# Reading mutations in a minibinder against a RelE/StbE toxin

The target is a type II toxin-antitoxin system mRNA interferase toxin of the RelE/StbE family, from the Patescibacteria group.

Target sequence: MKIQYDPGFIKQLKKTNVRIRKSFIKKIYVFQRNPNDVILRNHALHGEWKGYRSINVTADWRALYEEINEREEITAYFTFIGTHKDLYGW

Starting binder sequence: SKLDEKLKAAARGEISDEELREEIKKGFSKFIKRTIEKVKRESGKTVSEDEVKEAVFEGVKELAKENGEISEARAKIRGWYILLDKLSQ

Predicted structure:
């Protein structure tokens, strides 16, 4: 699965503390090997976030991505990083 | 959703800018309120409802130019990033 990042995602990630950034880098290595690895808690979102998938960066932080399907190749396009509270209160 | 449909209509040029702003006011009211609270909490800065609405409006316009599928979620995320950029200036 190919991985791409929204420029806004990169900018927001750079504004997080180093612990969040290091954790994301670690989780993205896991994701590249197996997007369904249990440590990621990868799952589809519903309701207003329909079409997005969530992976755990830390206990509280999430990274959201969409699957873009082009000519039978799937790309994970990461667009948002934030807290669980951001997802369910916003 | 009904909001998604209106955002897609806006992206196709089927509703006016004035109509789009009204749809944003109605459909993003919770997001606008929560964004004001989030900015104050995280930065100490104050933003108005109009500033958040305009950021969402600009986000919808940017998404429309990208030929990607538009949705409420994508408009929220893009609007948030536009607002953050304005606050960092």
């Amino acid at each position: 699965m190919k991985i791409q990042y929204d420029p806004g995602f990169i900018k927001q990630l750079k504004k997080t503390n180093v612990r969040i950034r290091k954790s994301f880098i670690k989780k993205i290595y896991v994701f590249q090997r197996n997007p369904n690895d249990v440590i990621l808690r990868n799952h589809a979102l519903h309701g207003e976030w329909k079409g997005y998938r969530s992976i755990n960066v830390t206990a509280d932080w999430r990274a959201l991505y969409e699957e873009i399907n082009e000519r039978e190749e799937i790309t994970a396009y990461f667009t948002f990083i934030g807290t669980h509270k951001d997802l369910y209160g916003w | 959703s009904k909001l998604d449909e209106k955002l897609k209509a806006a992206a196709r040029g089927e509703i006016s800018d004035e109509e789009l702003r009204e749809e944003i006011k109605k459909g993003f009211s919770k997001f606008i309120k929560r964004t004001i609270e989030k900015v104050k909490r995280e930065s100490g800065k104050t933003v108005s409802e109009d500033e958040v609405k305009e950021a969402v409006f600009e986000g919808v316009k940017e998404l429309a130019k990208e030929n990607g599928e538009i949705s409420e979620a994508r408009a929220k995320i893009r609007g948030w990033y536009i607002l953050l950029d304005k606050l960092s200036q």

Every structure and outcome here comes from computational prediction, and none is measured in an assay.

## Round 1: Tyr81 to Leu

Can I order the binder with Tyr81 changed to Leu without worrying about losing binding?

Result: No, predicted binding drops. On the binder's fourth helix, Tyr81 rests against target Gly8 and Gln12 and hydrogen bonds to the backbone of target Thr79. Leucine keeps the packing but has no polar tip, so the missing hydrogen bond is the likely cost. The starting design remains the parent sequence, the best so far and the basis for comparison.

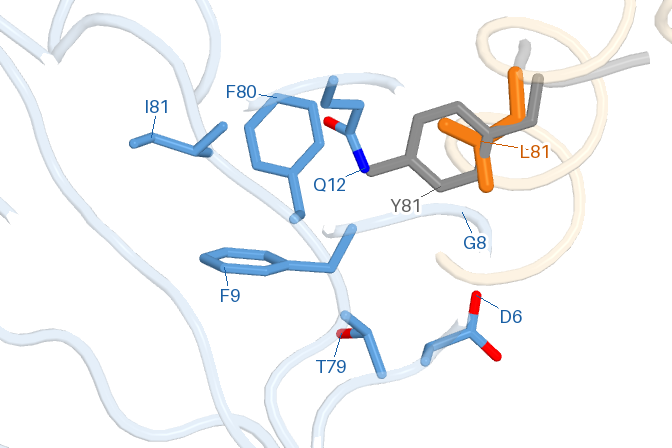
Binder Tyr81 (gray) to Leu (orange), with target residues in blue, including Gly8, Gln12 and Thr79. The close-ups each come from a single predicted structure, whose polar contacts are dashed; the discussion ignores those that don't recur across predictions.

## Round 2: Ile77 to Lys

Does the Ile77 to Lys variant improve binding to the target?

Result: No, it is a predicted regression. Binder Ile77, also on the fourth helix, nestles among target Trp49, Tyr52 and Phe80. With lysine there, the binder cannot be placed reliably, plausibly because a charged group is costly to bury in this aromatic patch.

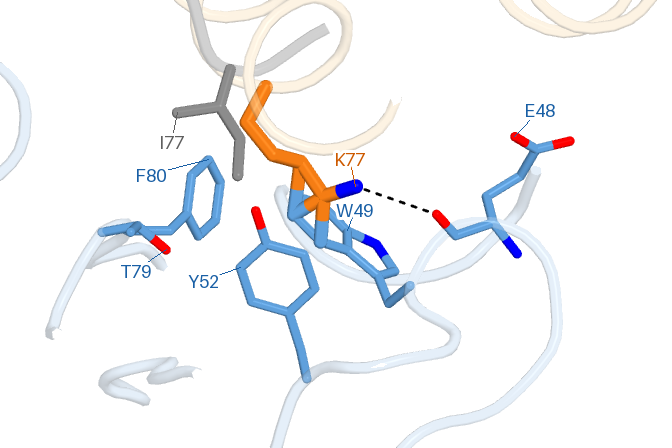
Binder Ile77 to Lys, with target Trp49, Tyr52 and Phe80.

## Round 3: Lys38 to Glu

What does Lys38 to Glu do to binding?

Result: It sharply weakens predicted binding. From the binder's second helix, Lys38 forms a salt bridge with target Asp86 and lies against target Trp90. The variant has no dependable bound arrangement, but reversing the charge would be expected to turn attraction to Asp86 into repulsion.

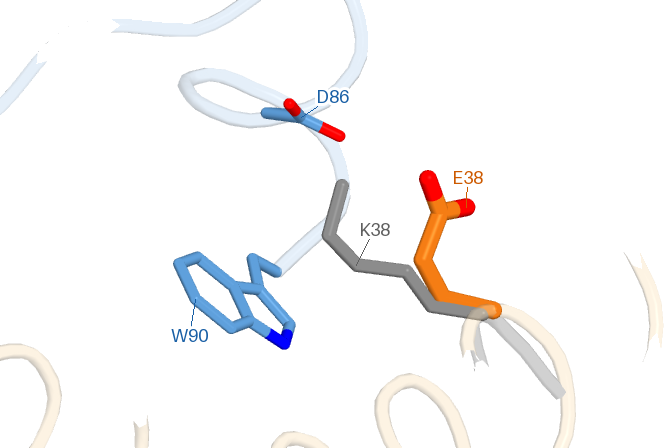
Binder Lys38 to Glu, overlaid on the parent's pose, with target Asp86 and Trp90.

## Round 4: Arg78 to Met

Can I make the Arg78 to Met mutation without losing binding?

Result: No, binding is expected to fall. Neither side chain makes lasting contact with the target from this fourth-helix position. Nearby, binder Tyr81 loses its packing against target Gln12, which may point to an indirect effect, but the contacts offer no clear explanation.

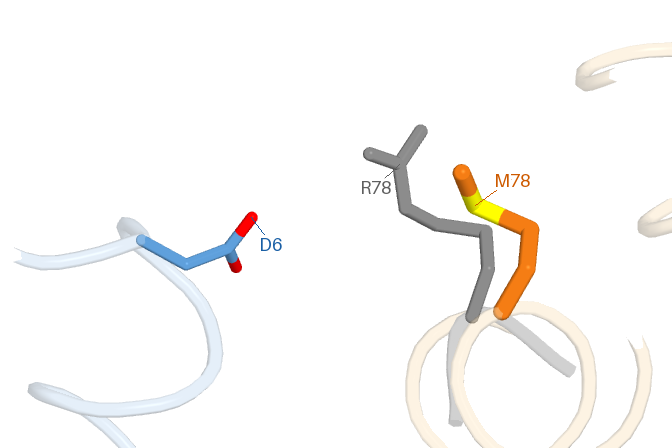
Binder Arg78 to Met, with target Asp6.

## Round 5: Arg78 to Pro

Is Arg78 to Pro an improvement on the parent sequence?

Result: No, it is a large predicted regression. Binder Arg78 has no stable target partner to lose, yet proline leaves the modelled complex uncertain. Proline lacks the backbone hydrogen that a helix uses for bonding, so it may distort the segment carrying binder Ile77 and Tyr81.

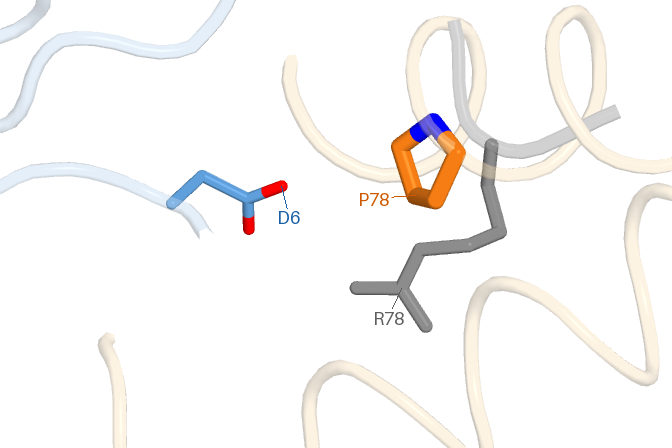
Binder Arg78 to Pro, with target Asp6.

## Round 6: Tyr81 to Glu

What happens to binding when Tyr81 becomes Glu?

Result: Predicted binding weakens. Glutamate still touches target Gly8 and hydrogen bonds to target Gln12, while binder Leu84 gains contact with target Lys15. However, the bond to the target's Thr79 backbone disappears, and a negative charge now sits near target Asp6. Either could contribute to the decline.

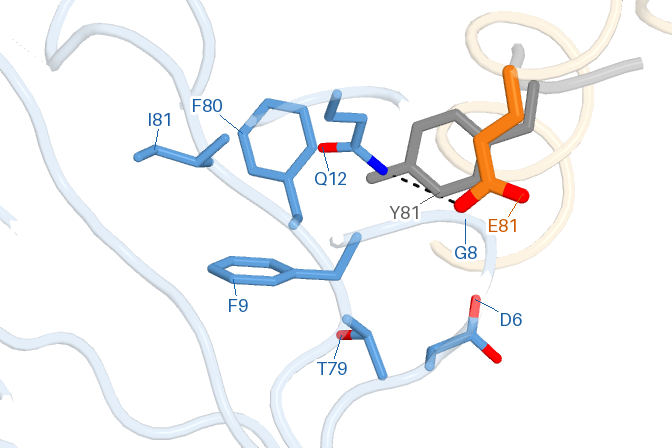
Binder Tyr81 to Glu, with target Asp6, Gly8, Gln12 and Thr79.

## Round 7: Arg34 to Thr

Can I order Arg34 to Thr and expect to keep binding?

Result: Yes, binding is predicted to hold steady. Binder Arg34, on the second helix, leans on target Gly89 and hydrogen bonds to its backbone. Threonine preserves that bond and packs against target Trp90 instead, suggesting that a long, positive side chain is dispensable here. With no gain, the parent sequence stays unchanged.

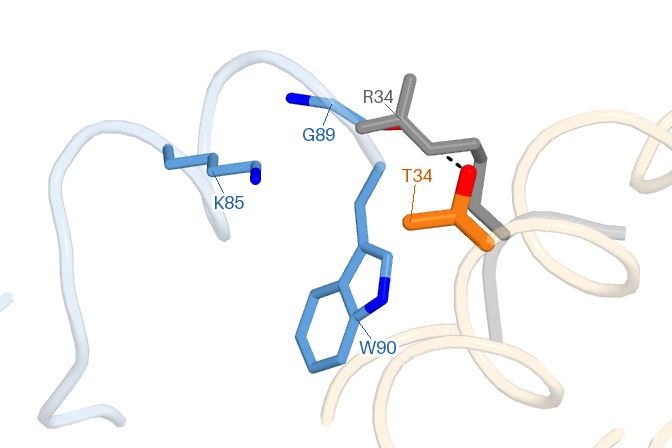
Binder Arg34 to Thr, with target Lys85, Gly89 and Trp90.

## Round 8: Arg74 to Tyr and Lys76 to Arg

Do Arg74 to Tyr and Lys76 to Arg together improve binding?

Result: No, the pair is a predicted regression. On the binder's fourth helix, Arg74 lies against target Tyr52 and forms a salt bridge with target Glu66. Tyrosine instead hydrogen bonds to Glu66 and touches target Tyr77 and Thr79. At binder position 76, arginine keeps lysine's salt bridge with target Glu48 but bonds to the backbone of Glu48 in place of target Trp90.

The binder also shifts, and its second helix gains new polar contacts while losing hydrogen bonds to target Gly89 and Trp90. That rearrangement may be the cost, though neither mutation can be singled out.

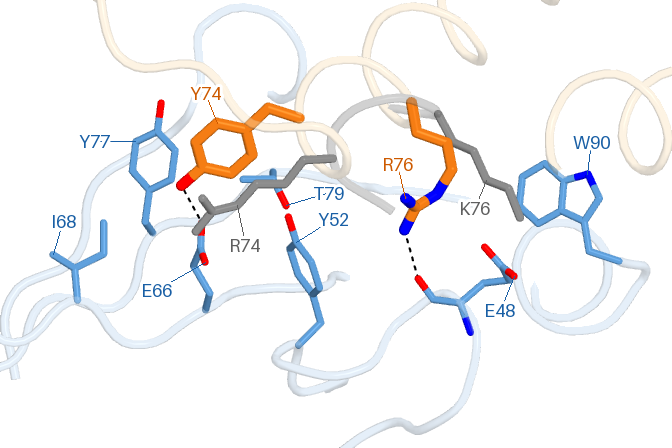
Binder Arg74 to Tyr and Lys76 to Arg, with target Glu48, Tyr52, Glu66, Tyr77, Thr79 and Trp90.

## Round 9: Arg34 to Asn

What does Arg34 to Asn do to binding?

Result: Nothing notable; predicted binding holds steady. Like arginine, asparagine touches target Gly89 and hydrogen bonds to its backbone. A small neutral amide appears able to do the same job, and the mutation is not carried forward.

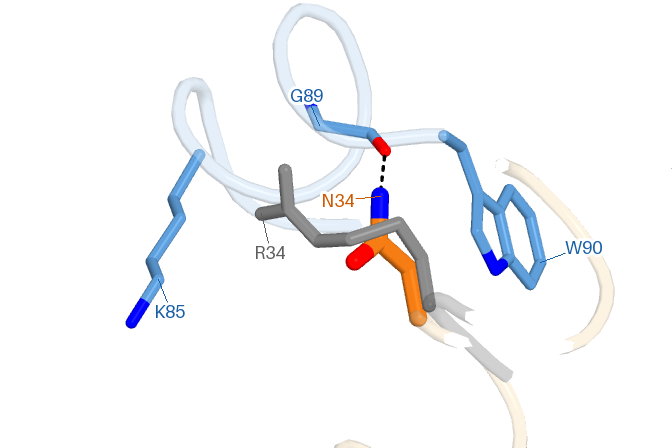
Binder Arg34 to Asn, with target Lys85, Gly89 and Trp90.

## Round 10: Glu22 to Lys

Can I change Glu22 to Lys without sacrificing binding?

Result: Yes, computed binding stays about the same. This position on the binder's second helix has no persistent target contact with either side chain, which probably explains why it tolerates a charge reversal when binder Lys38 does not. The parent sequence keeps Glu22.

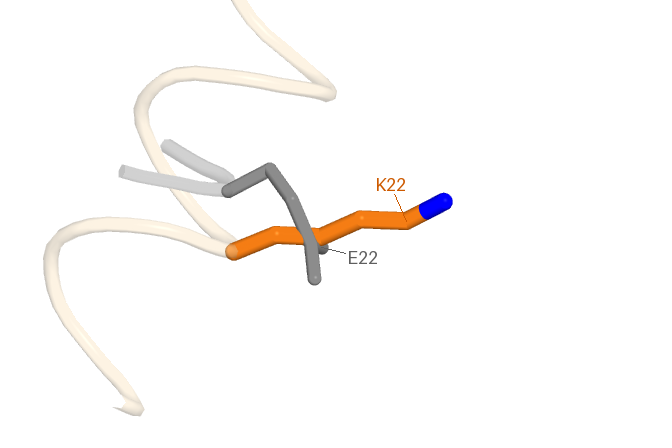
Binder Glu22 to Lys, with no target residue near enough to show.

## Round 11: Arg34 to Tyr

Does the Arg34 to Tyr variant represent an improvement in binding?

Result: Yes, a predicted improvement. Tyrosine gives up arginine's hydrogen bond to target Gly89, but spreads across target Lys85, Asp86, Gly89 and Trp90 and hydrogen bonds to the side chain and backbone of Asp86. Binder Lys30 also gains a bond to the target's Tyr88 backbone and contact with Trp90.

A broad ring with a polar tip seems to fit more of this surface than arginine, threonine or asparagine does. Tyr34 joins the parent sequence.

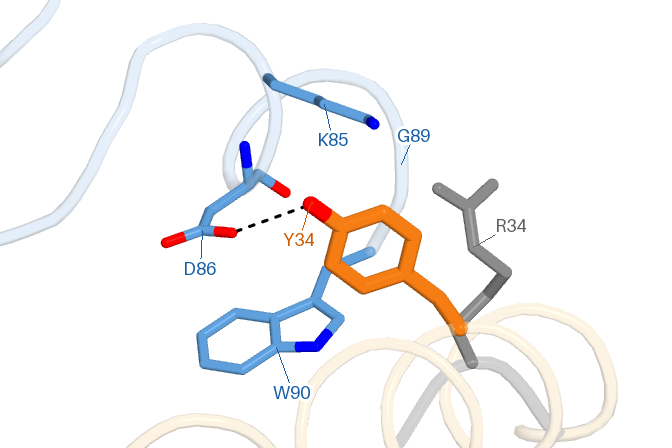
Binder Arg34 to Tyr, with target Lys85, Asp86, Gly89 and Trp90.

## Round 12: Lys38 to Asn and Ile77 to Met

What do Lys38 to Asn and Ile77 to Met do in combination?

Result: They greatly weaken predicted binding. In the parent sequence, Lys38 engages target Asp86 and Trp90, while Ile77 sits in the target's aromatic patch. The variant yields no trustworthy pose. Asparagine cannot form the salt bridge and methionine changes the packing shape, but this round alone cannot separate their effects.

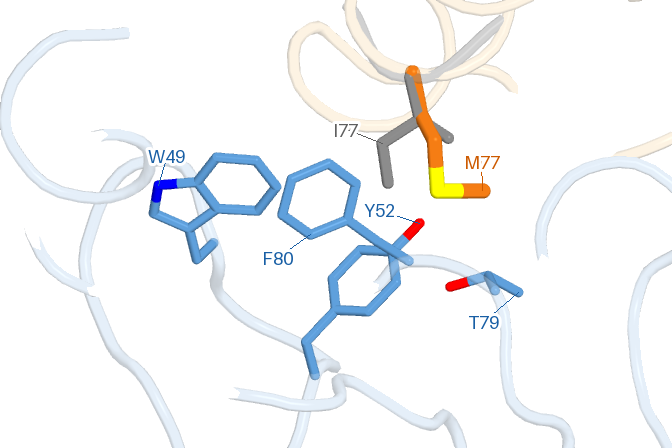
Binder Ile77 to Met from the double mutant, overlaid on the parent's pose, with target Trp49, Tyr52 and Phe80.

## Round 13: Ile77 to Met

Can I order Ile77 to Met alone without worrying about binding?

Result: No, binding is predicted to drop. Methionine touches target Thr79 and Phe80 but loses isoleucine's contacts with target Trp49 and Tyr52. Binder Arg78 gains a salt bridge with target Asp6, while binder Lys30 leaves target Trp90. Shape appears to matter here as well as hydrophobicity. The loss is smaller than in round 12, suggesting that Lys38 to Asn adds harm there.

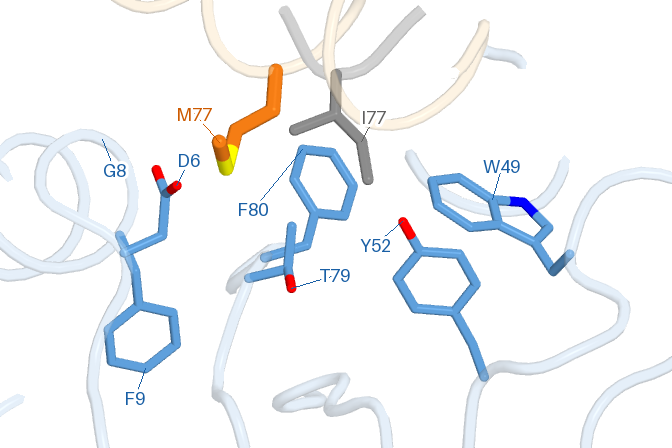
Binder Ile77 to Met, with target Asp6, Trp49, Tyr52, Thr79 and Phe80.

## Round 14: Ile77 to Val and Asp85 to Asn

Is the variant with Ile77 to Val and Asp85 to Asn an improvement?

Result: No, it is a computed regression. The shorter valine reaches target Trp49 but no longer Tyr52 or Phe80, although binder Arg74 picks up contact with Tyr52. Farther along the binder's fourth helix, asparagine turns Asp85's salt bridge with target Lys11 into a hydrogen bond. Looser packing, lost charge pairing or both could be responsible.

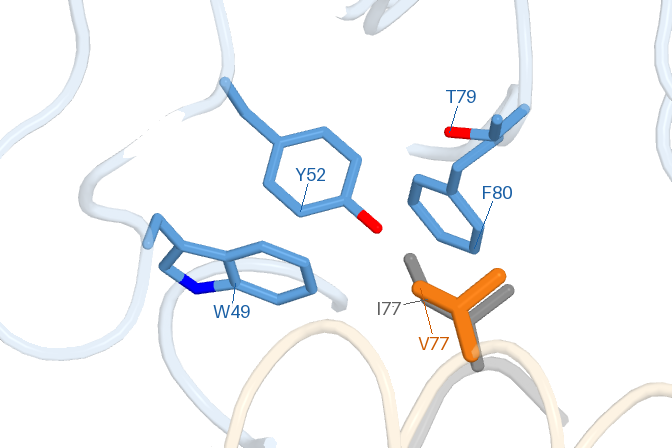
Binder Ile77 to Val, with target Trp49, Tyr52 and Phe80.

## Round 15: Tyr81 to Gln

How does Tyr81 to Gln affect binding?

Result: Predicted binding is essentially unchanged. Glutamine retains tyrosine's contact with target Gly8 and its bond to the target's Thr79 backbone, and adds a hydrogen bond to target Asp6. Binder Leu84 and Ser88 also reach target Lys15. Since leucine and glutamate both lose the Thr79 bond and fare worse, that bond may matter more than the ring. The parent sequence keeps Tyr81.

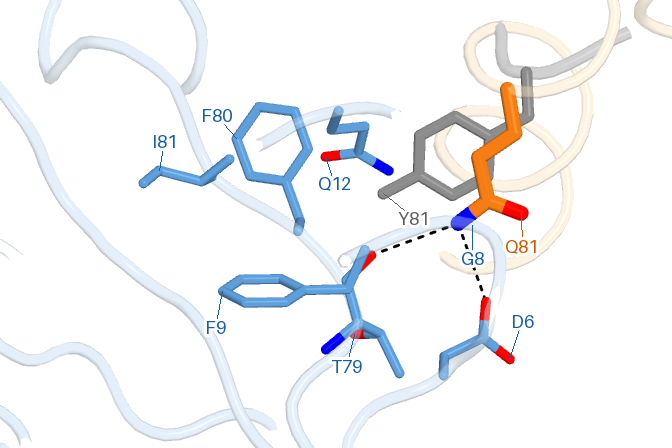
Binder Tyr81 to Gln, with target Asp6, Gly8 and Thr79.

## Round 16: Trp80 to Tyr

Can I make the Trp80 to Tyr mutation without losing binding?

Result: Yes, binding is predicted to improve. Either ring at this fourth-helix position rests against target Trp90, and with tyrosine, binder Leu84 gains contact with target Gln12. The smaller ring may let the helix settle more comfortably, though the contacts do not establish why it helps. Tyr80 joins Tyr34 in the parent sequence.

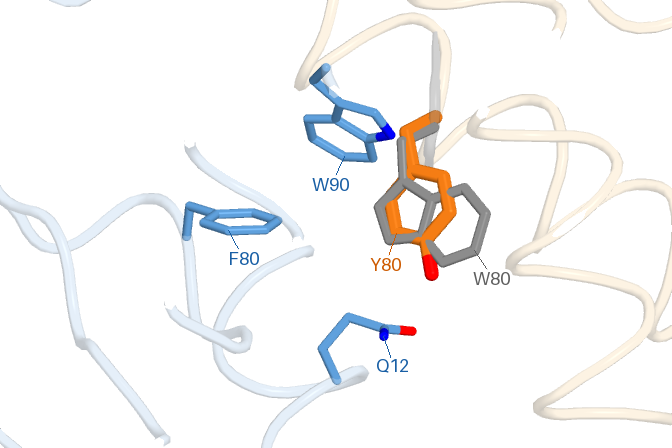
Binder Trp80 to Tyr, with target Gln12, Phe80 and Trp90.

## Round 17: Glu72 to Val and Ala73 to Gly

Do Glu72 to Val and Ala73 to Gly together improve binding?

Result: Yes, the pair is a predicted improvement. On the binder's fourth helix, Glu72 holds a negative charge near target Glu48, whereas valine packs against that residue. Glycine gives up alanine's contacts with target Trp49 and Tyr52, and its backbone hydrogen bonds to the backbone of Glu48. Binder Lys76 gains contact with Trp49, while binder Tyr34 and Leu84 lose touch with target Lys85 and Gln12, respectively.

Less repulsion and a closer approach to this target loop could explain the gain, but neither mutation is tested alone. Both are kept.

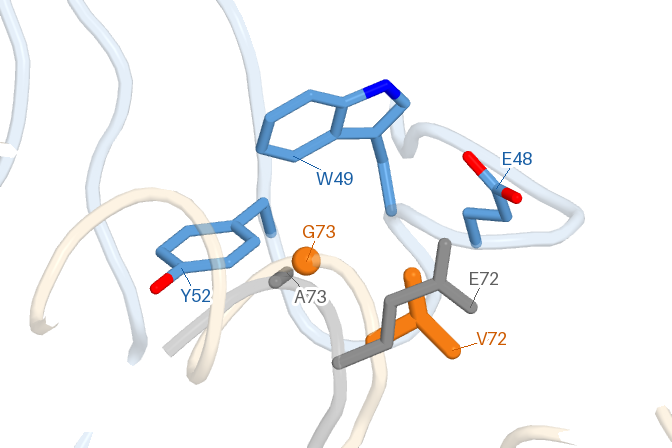
Binder Glu72 to Val and Ala73 to Gly, with target Glu48, Trp49 and Tyr52.

## What this target wants from a binder

The best design carries Arg34 to Tyr, Glu72 to Val, Ala73 to Gly and Trp80 to Tyr. Its predicted binding is far better than that of the start, and its interface is modelled with confidence.

Final binder sequence: SKLDEKLKAAARGEISDEELREEIKKGFSKFIKYTIEKVKRESGKTVSEDEVKEAVFEGVKELAKENGEISVGRAKIRGYYILLDKLSQ

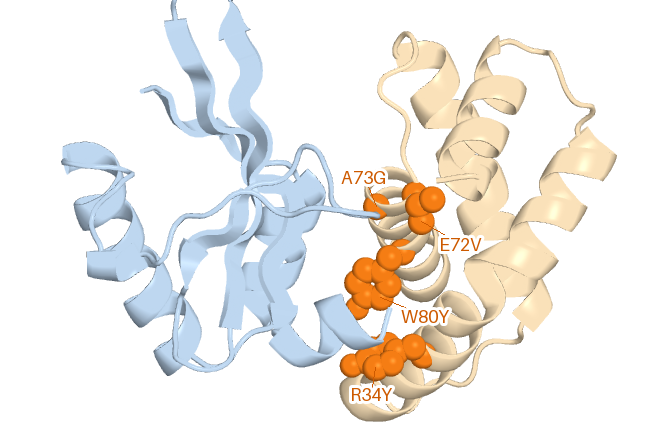
The final complex, with the target in pale blue, the binder in pale orange and side chains that differ from the start as orange spheres.

On the binder's second helix, the predictions favor side chains that gather around target Asp86 and Trp90. Tyr34 supplies a broad ring and a hydrogen bond, and Lys38 supplies the positive partner for Asp86. Binder Phe31 and Thr35 also contact Trp90, though neither is varied here.

On the fourth helix, they favor isoleucine at 77 to span target Trp49, Tyr52 and Phe80, tyrosine over tryptophan at 80, and tyrosine or glutamine at 81 to bond with the target's Thr79 backbone. Beside target Glu48, they prefer the uncharged Val72 and tiny Gly73 as a pair. Binder Arg74, Lys76 and Asp85 form salt bridges with target Glu66, Glu48 and Lys11, respectively, and seem worth keeping, although each is changed only alongside another mutation.

The predictions disfavor a negative charge at binder position 38 or 81, leucine at 81, and lysine or methionine at 77. They also argue against replacing binder Arg78 with methionine or especially proline, even though it has no regular partner on the target.